The binder covered a mixed patch on a four-helix bundle copper-binding protein from Planctomycetota. Leucine, valine and isoleucine side chains offered a nonpolar surface there, bordered by charged and polar residues and a short acidic loop.

Target sequence, possibly one domain of the protein: MKMIKEMIESHPATSSFDTSELAECIMNCFSCAQICNTCADACLSEDNVKDMIQCIRFNHDCADICSATGKMMSRLSSPSDEMLRDQIKACITACEICGNECSSHSKMKHCAVCAQSCNECKKACEKILSSVTAGVR

Starting 80-residue minibinder: SSDEEEEAVREFLRSLFAHKMDDLRDNIDAGLSEESVRALKDRQVKILRRVVSQLPDEENEEIGDAGFDAMDRVVDEAFS

Modelled complex:
């Protein structure tokens, strides 16, 4: 988190988002992508893969979307605030769907951890959208 | 319906192999050595063989065989 803030603050381009909220969201996106990939991998190692099919697919999709979102947020010179906002909304949806699926398998610790990670990422993304500086977004 | 369930499993397998091939491509693009990428592929193949064995059906086995061949090709084309 500290180094992400330092990169944002030292970047020549100016972001329309709050620095602390942007840094938090970037961190949560990449962390959630990694956790979703780990959770899908763990699900593949469970004894009954048939019960885990939807969880695995949602984890892979959520990991992809979160990774893309983190990358787009990191490009402070991005020309389209509209494209970024729509991607953040898609990330919120993906984290909600994946988080709900992982929560239904919460007897497995890796699914419970993943559900928590998805919820934290969703909240960080919601916060950055709602923290609009008037007229800048 | 059992037809919808069978197709859902086939789609899952196709998606799973595609995802694992993307993982291999990502590691190749990241500059990992041929030895590291082949070690990763071998570990992924071991996991995927176990997954396919849990889904015993002739068509699922055909999807698996094609997927394993494709994984070999991704690595071979990158390093040959």
């Amino acid at each position: 988190m500290k180094m992400i803030k330092e990169m944002i603050e030292s970047h020549p381009a100016t972001s329309s988002f709050d620095t602390s909220e942007l840094a938090e969201c970037i961190m949560n996106c990449f962390s959630c992508a990694q956790i979703c990939n780990t959770c899908a991998d763990a699900c593949l190692s469970e004894d009954n893969v048939k019960d885990m099919i939807q969880c695995i697919r949602f984890n892979h999709d959520c990991a992809d979307i979160c990774s893309a979102t983190g990358k787009m947020m990191s490009r402070l010179s991005s020309p389209s605030d509209e494209m970024l906002r729509d991607q953040i909304k898609a990330c919120i949806t993906a984290c909600e769907i994946c988080g709900n699926e992982c929560s239904s398998h919460s007897k497995m610790k890796h699914c419970a951890v993943c559900a928590q990670s998805c919820n934290e990422c969703k909240k960080a993304c919601e916060k950055i959208l709602s923290s609009v500086t008037a007229g800048v977004r | 319906s059992s037809d919808e369930e069978e197709e859902a499993v086939r789609e899952f397998l196709r998606s799973l192999f595609a995802h694992k091939m993307d993982d291999l491509r990502d590691n190749i693009d990241a500059g990992l050595s041929e030895e590291s990428v082949r070690a990763l592929k071998d570990r992924q193949v071991k996991i995927l063989r176990r997954v396919v064995s849990q889904l015993p059906d002739e068509e699922n086995e055909e999807i698996g065989d094609a997927g394993f061949d494709a994984m070999d090709r991704v690595v071979d084309e990158a390093f040959s």

No lab measurements were made: structures were modelled, and each effect was judged from a computed assessment of the interface.

In the starting model, the binder's first helix laid Phe12 against target Ile53, Ile56 and Arg57, Leu16 against target Leu44, and His19 against target His60. From the second helix, Arg50 hydrogen-bonded to the target backbone at Leu44, Ser45 and Glu46, while Val51 and Gln54 met target Val49. Binder Leu55, in the following loop, rested on target Lys50. Each candidate carried changes to the binder and was compared with the incumbent, the best design up to that point.

## Candidate 1

Phe12→His was predicted to be deleterious. The histidine kept contact with target Ile53 and Arg57 and hydrogen-bonded to target Gln54, but lost target Ile56. Binder Ser15 and Ile47 picked up contacts with target Arg57 and Leu44, respectively. The smaller, more polar ring probably filled this largely nonpolar site less well.

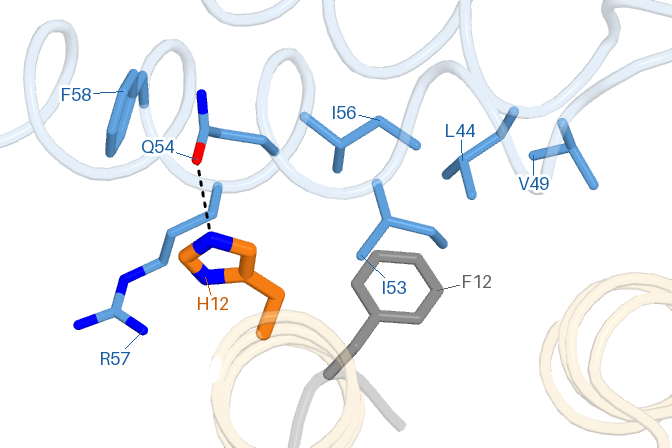
Phe12→His near target Ile53, Gln54, Ile56 and Arg57, with the old side chain gray, the new one orange and target residues blue. Throughout, dashed lines are the polar contacts of just the one model drawn; some don't hold up in repeat predictions, and the text doesn't count them.

## Candidate 2

Arg50→Lys was predicted to be neutral, so the incumbent stayed. Arginine's hydrogen bonds to the target backbone gave way to a salt bridge with target Asp47. Either positive side chain seemed able to find a partner around the acidic loop.

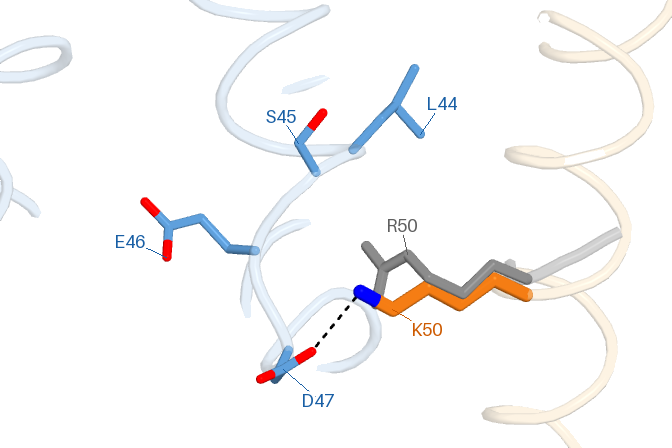
Arg50→Lys beside target Leu44, Ser45, Glu46 and Asp47.

## Candidate 3

For Phe12→Tyr + Lys20→Asn + Gln54→Glu, the predicted effect was strongly negative. The binder could not be placed reliably, leaving no new contacts to read. A hydroxyl facing target Ile53 and Ile56, or a carboxylate replacing the amide that bonded to the target Val49 backbone, could each have been costly, but the changes could not be separated.

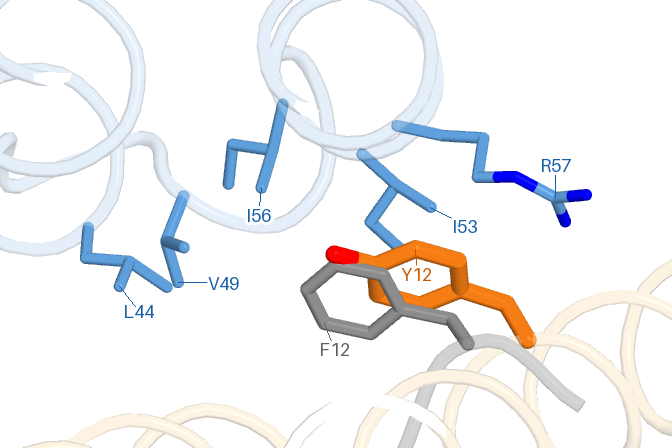
Phe12→Tyr with target Leu44, Val49, Ile53, Ile56 and Arg57.

## Candidate 4

Ala8→Tyr was predicted to be beneficial and became the incumbent. The alanine, a turn before Phe12 on the first helix, had made no lasting contact, whereas the tyrosine reached target Ile53. Its ring plausibly extended the nonpolar surface buried around that residue.

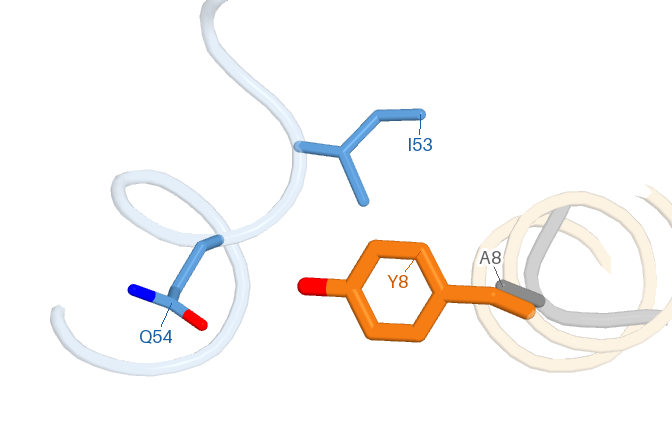
Ala8→Tyr next to target Ile53 and Gln54.

## Candidate 5

Leu16→Asn + Arg50→Asp + Gln54→His + Leu55→Tyr was predicted to bind much more weakly. Every replaced residue had touched the target, and no dependable binding arrangement emerged. Putting a polar amide against target Leu44 and a negative charge by the acidic loop were both plausible liabilities, though neither was isolated.

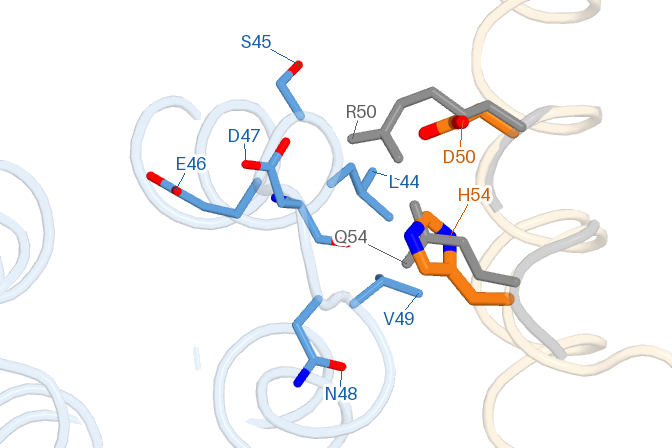
Arg50→Asp and Gln54→His, laid onto the earlier design's pose, by target residues Leu44 through Val49.

## Candidate 6

The combination Glu5→Asp + Val9→Ser + Leu16→Ile + Val51→Asn was predicted to be harmful. Binder positions 5 and 9 had little or no contact before and nothing steady after. Ile16 still lay on target Leu44, and Asn51 kept target Val49 while adding a hydrogen bond to the Leu44 backbone. Other contacts appeared, including a salt bridge from binder Lys20 to target Asp41, so the contacts did not explain the setback.

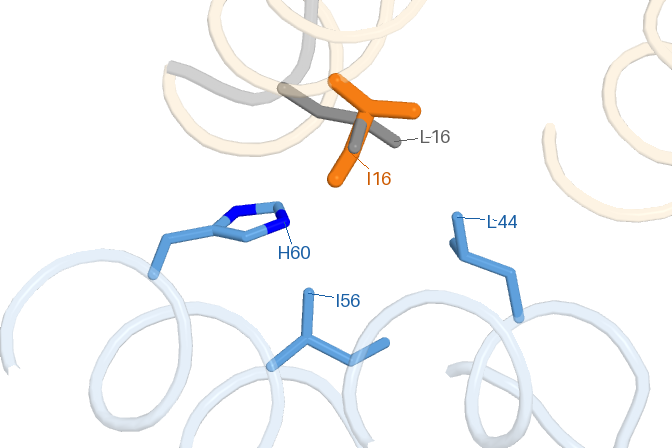
Leu16→Ile with target Leu44, Ile56 and His60.

## Candidate 7

Glu11→Val + Phe12→Val + Ile47→Val + Val51→Thr had a large negative predicted effect, and the binder's placement became uncertain. Glu11 and Ile47 had only grazed the target, but Phe12 and Val51 had covered its nonpolar patch. Shrinking one and making the other more polar may have undermined the packing of both binder helices at once.

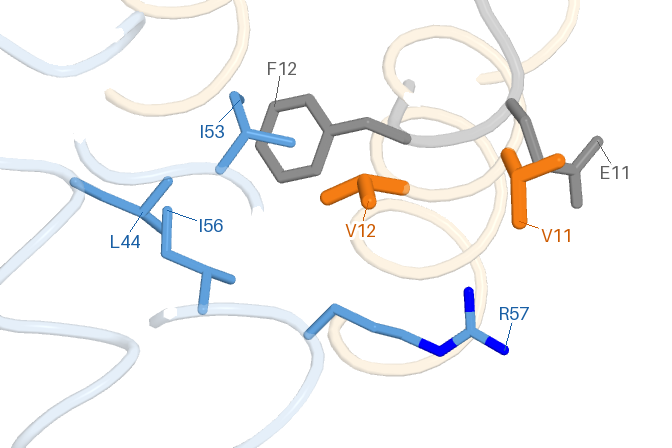
Phe12→Val and Glu11→Val near target Leu44, Ile53, Ile56 and Arg57.

## Candidate 8

Ser15→Asp was predicted to be harmless but no improvement, and was not kept. Where the first-helix serine had just brushed target Arg57, the aspartate formed a salt bridge, and binder Lys20 also paired with target Asp41. Such charge pairs may gain little, because both partners must give up favorable interactions with water.

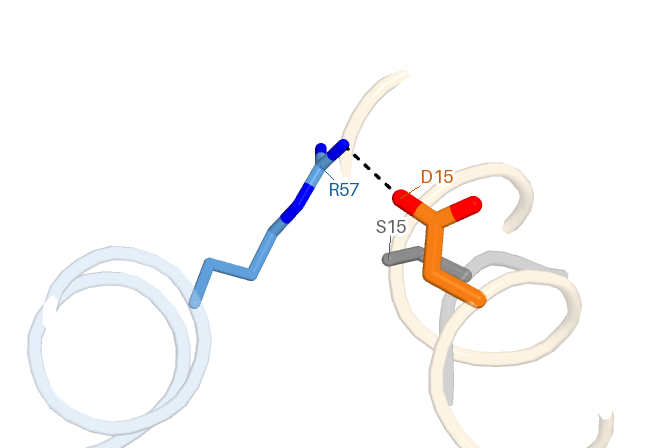
Ser15→Asp facing target Arg57.

## Candidate 9

With Glu5→Asn + Tyr8→Gln + Phe12→Trp + Lys20→Arg, the binder was predicted to bind far more weakly. No trustworthy complex was obtained. Both rings that had covered target Ile53 were replaced, one by a polar chain and the other by a bulkier ring. Lost packing or crowding could have contributed, but no single change could be blamed.

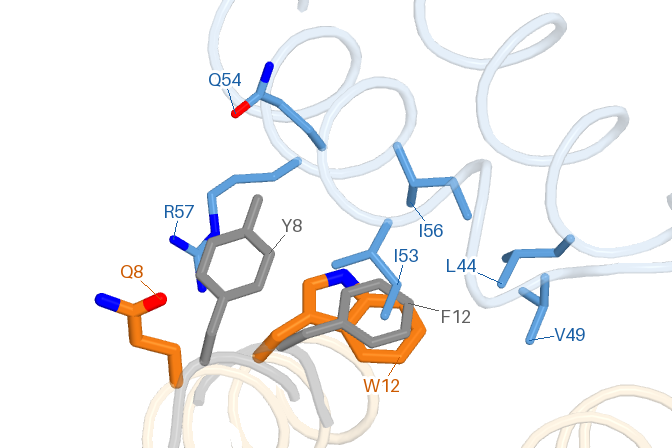
Phe12→Trp and Tyr8→Gln around target Val49, Ile53, Gln54, Ile56 and Arg57.

## Candidate 10

The predicted effect of Phe12→Val alone was negative. Valine touched target Ile53 and Arg57 but, like histidine earlier, missed Ile56. Binder Tyr8 also shifted from target Ile53 to Gln54, and the salt bridge from binder Lys20 to target Asp41 reappeared. Nonpolar character was apparently insufficient at position 12 without phenylalanine's size and shape.

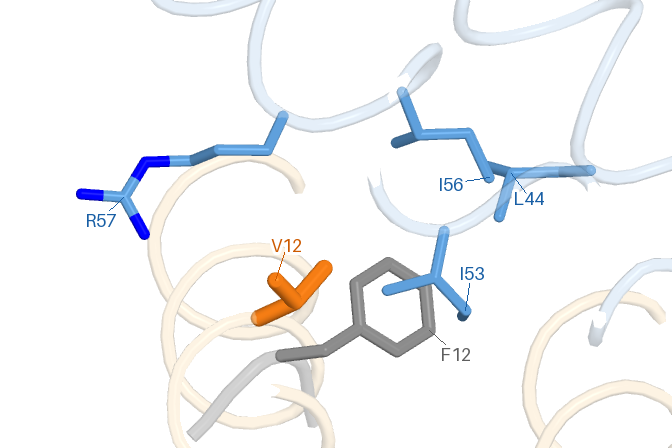
Phe12→Val with target Leu44, Ile53, Ile56 and Arg57.

## Candidate 11

Tyr8→Phe was predicted to be deleterious. The ring still lay on target Ile53 and now touched target Gln54 as well, so no lost contact accounted for the result. Tyrosine's hydroxyl may have suited this partly polar spot, although no hydrogen bond from it was seen.

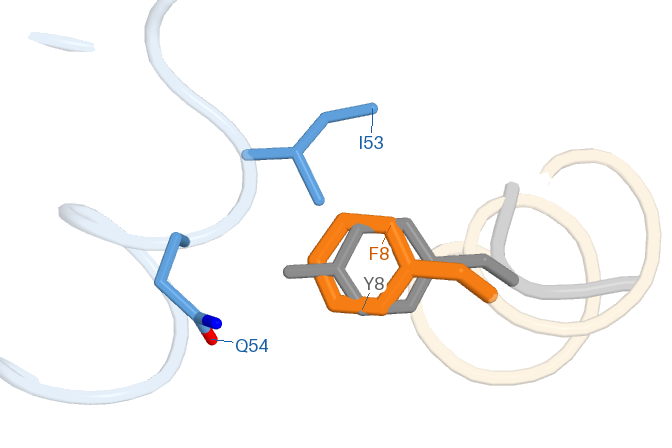
Tyr8→Phe beside target Ile53 and Gln54.

## Candidate 12

Gln54→His gave a design predicted to bind more weakly. Histidine stayed against target Val49 but lost glutamine's hydrogen bond to that residue's backbone. A stiff ring at the end of the second helix may have adapted less well than a flexible chain, losing the bond with nothing to offset it.

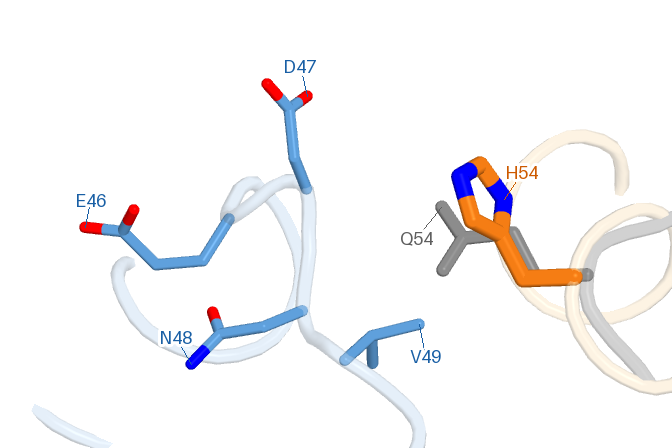
Gln54→His near target Glu46, Asp47, Asn48 and Val49.

## Candidate 13

Leu55→Phe was predicted to be helpful and was carried forward alongside Tyr8. From the binder's loop, leucine had reached only target Lys50, while phenylalanine spanned both Lys50 and Ile53. The broader ring probably shielded more of the lysine's hydrocarbon stem and of the isoleucine.

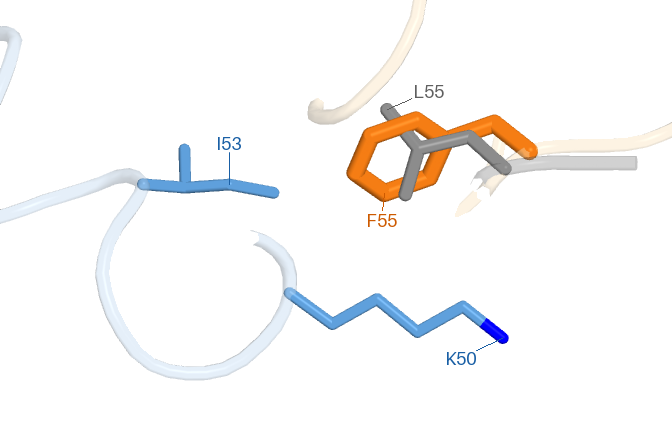
Leu55→Phe against target Lys50 and Ile53.

## Candidate 14

Ala70→Gly made no appreciable predicted difference and was set aside. This position on the binder's third helix had no steady contact with the target in either form. Glycine generally destabilizes helices, but no such cost was evident at the interface.

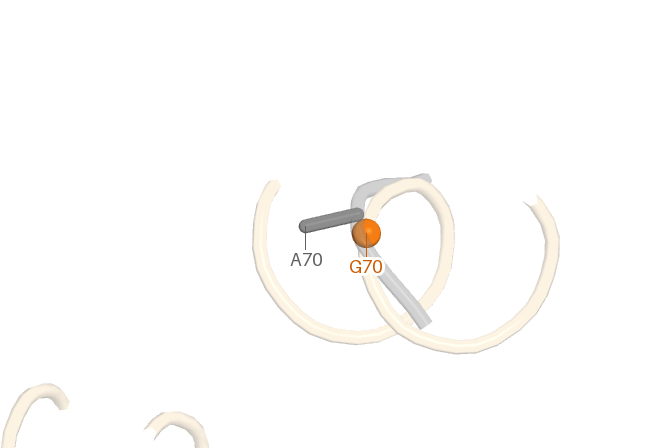
Ala70→Gly, with no target residue close enough to be drawn.

## Candidate 15

Leu16→Ala + Arg50→Gln + Val51→Ala + Phe55→Leu was predicted to be highly deleterious. Ala16 scarcely reached target Leu44, Gln50 lost arginine's hydrogen bonds to the target backbone, and Leu55 gave up target Ile53, although Ala51 still touched target Val49. Binder Gln54 also lost a hydrogen bond that it had been making to the target Asp47 backbone. New contacts from binder His19, Lys20 and Ile47 did not compensate for what looked like a general thinning of the interface.

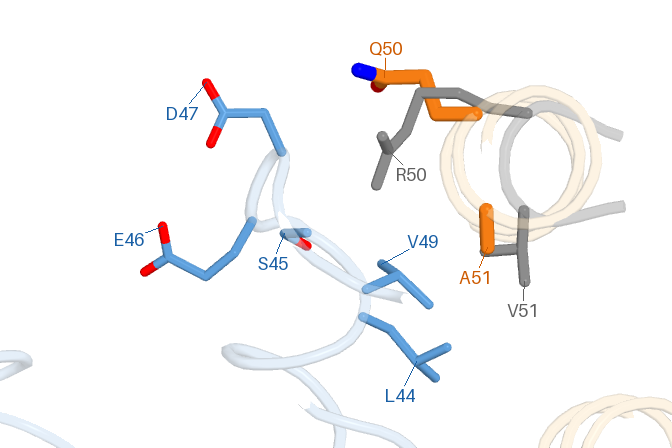
Arg50→Gln and Val51→Ala by target Leu44, Ser45, Glu46, Asp47 and Val49.

## Candidate 16

Ser15→Asp + Leu16→Val + Lys41→Leu + Ile47→Met was predicted to bind more tightly, and all four changes entered the incumbent. Asp15 formed a salt bridge with target Arg57 and a hydrogen bond with target His60. Val16 kept hold of target Leu44, which Met47 now packed against where isoleucine had only skimmed it, and binder Val51 joined them. Leu41 stayed clear of the target. Binder Lys20 paired with target Asp41, and binder Arg50 reached the target Asp47 backbone.

Because Ser15→Asp alone had been neutral, the gain presumably needed at least one other change. Fuller enclosure of target Leu44 was a reasonable but unproven explanation.

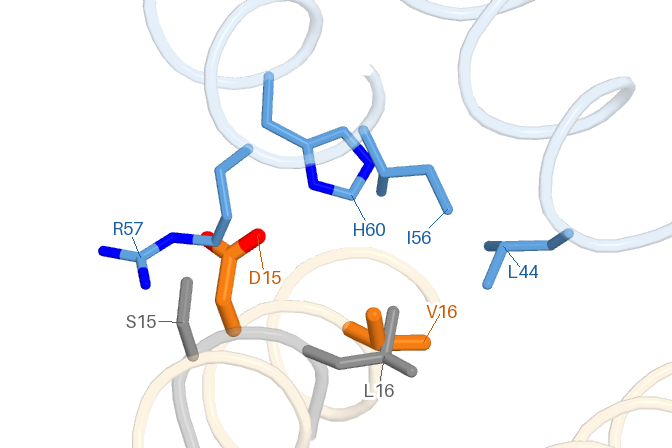
Leu16→Val and Ser15→Asp with target Leu44, Ile56, Arg57 and His60.

## Candidate 17

For Val9→Ile + Ile28→Ala + Gln54→Met, the predicted effect was positive, and the candidate replaced the incumbent. Binder positions 9 and 28 made no steady contact before or after. Met54 gave up glutamine's hydrogen bonds to the target backbone at Asp47 and Val49, but packed on Val49 and bonded to target Lys50 through its own backbone. Binder Arg50 lost its bond to target Asp47, and binder Asp15 sat near the like charge of target Asp61.

Flexible, nonpolar methionine may have fitted target Val49 well enough to offset the lost bonds, as histidine had not. Indirect effects from the other two changes could not be excluded.

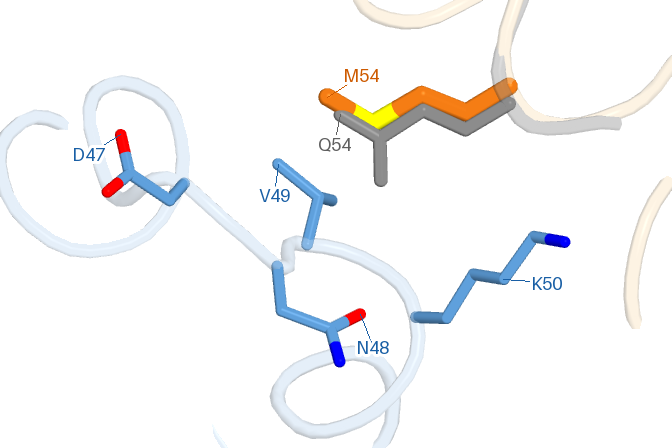
Gln54→Met beside target Asp47, Asn48, Val49 and Lys50.

## The resulting design

Candidate 17 was the best overall, with a confidently modelled interface and a predicted large improvement over the start. It carried Ala8→Tyr + Val9→Ile + Ser15→Asp + Leu16→Val + Ile28→Ala + Lys41→Leu + Ile47→Met + Gln54→Met + Leu55→Phe.

Final sequence: SSDEEEEYIREFLRDVFAHKMDDLRDNADAGLSEESVRALLDRQVKMLRRVVSMFPDEENEEIGDAGFDAMDRVVDEAFS

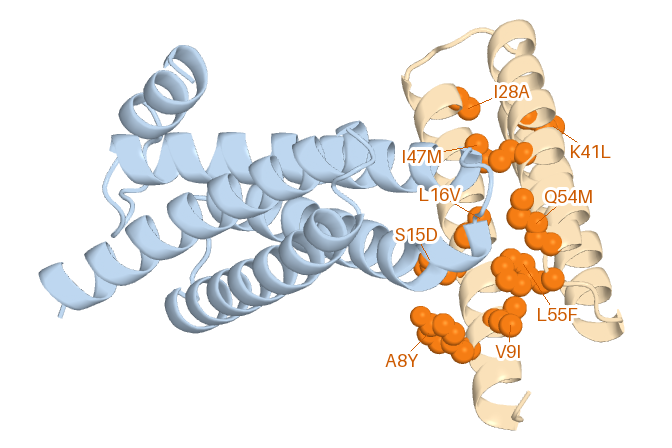
The whole final complex, with the target pale blue, the binder pale orange and side chains that differ from the start as orange spheres.

## What the predictions favored

Above all, the predictions favored aromatic cover around target Ile53 from binder positions 8, 12 and 55, each supported by single changes. Tyrosine outperformed alanine and phenylalanine at 8, and phenylalanine outperformed leucine at 55. Phe12, which finally spanned target Val49, Ile53, Ile56 and Arg57, was never replaced without a predicted loss.

The other nonpolar anchor was target Leu44, enclosed by binder Val16, Met47 and Val51, with binder Met54 on nearby target Val49. Aliphatic side chains appeared to suit these positions, though that evidence came from combined changes. Facing the acidic loop, binder position 50 accepted arginine or lysine.

Around the rim, binder Asp15 met target Arg57 and His60, binder His19 met target His60 and Asp64, and binder Lys20 met target Asp41. These pairings were compatible with the best design, but added salt bridges and hydrogen bonds did not reliably bring a predicted gain.

The predictions argued against a smaller or more polar residue at binder position 12 and against histidine at 54. Less directly, they disfavored removing the positive charge at 50, putting polar side chains at 16 or 51, and trimming several packing residues at once.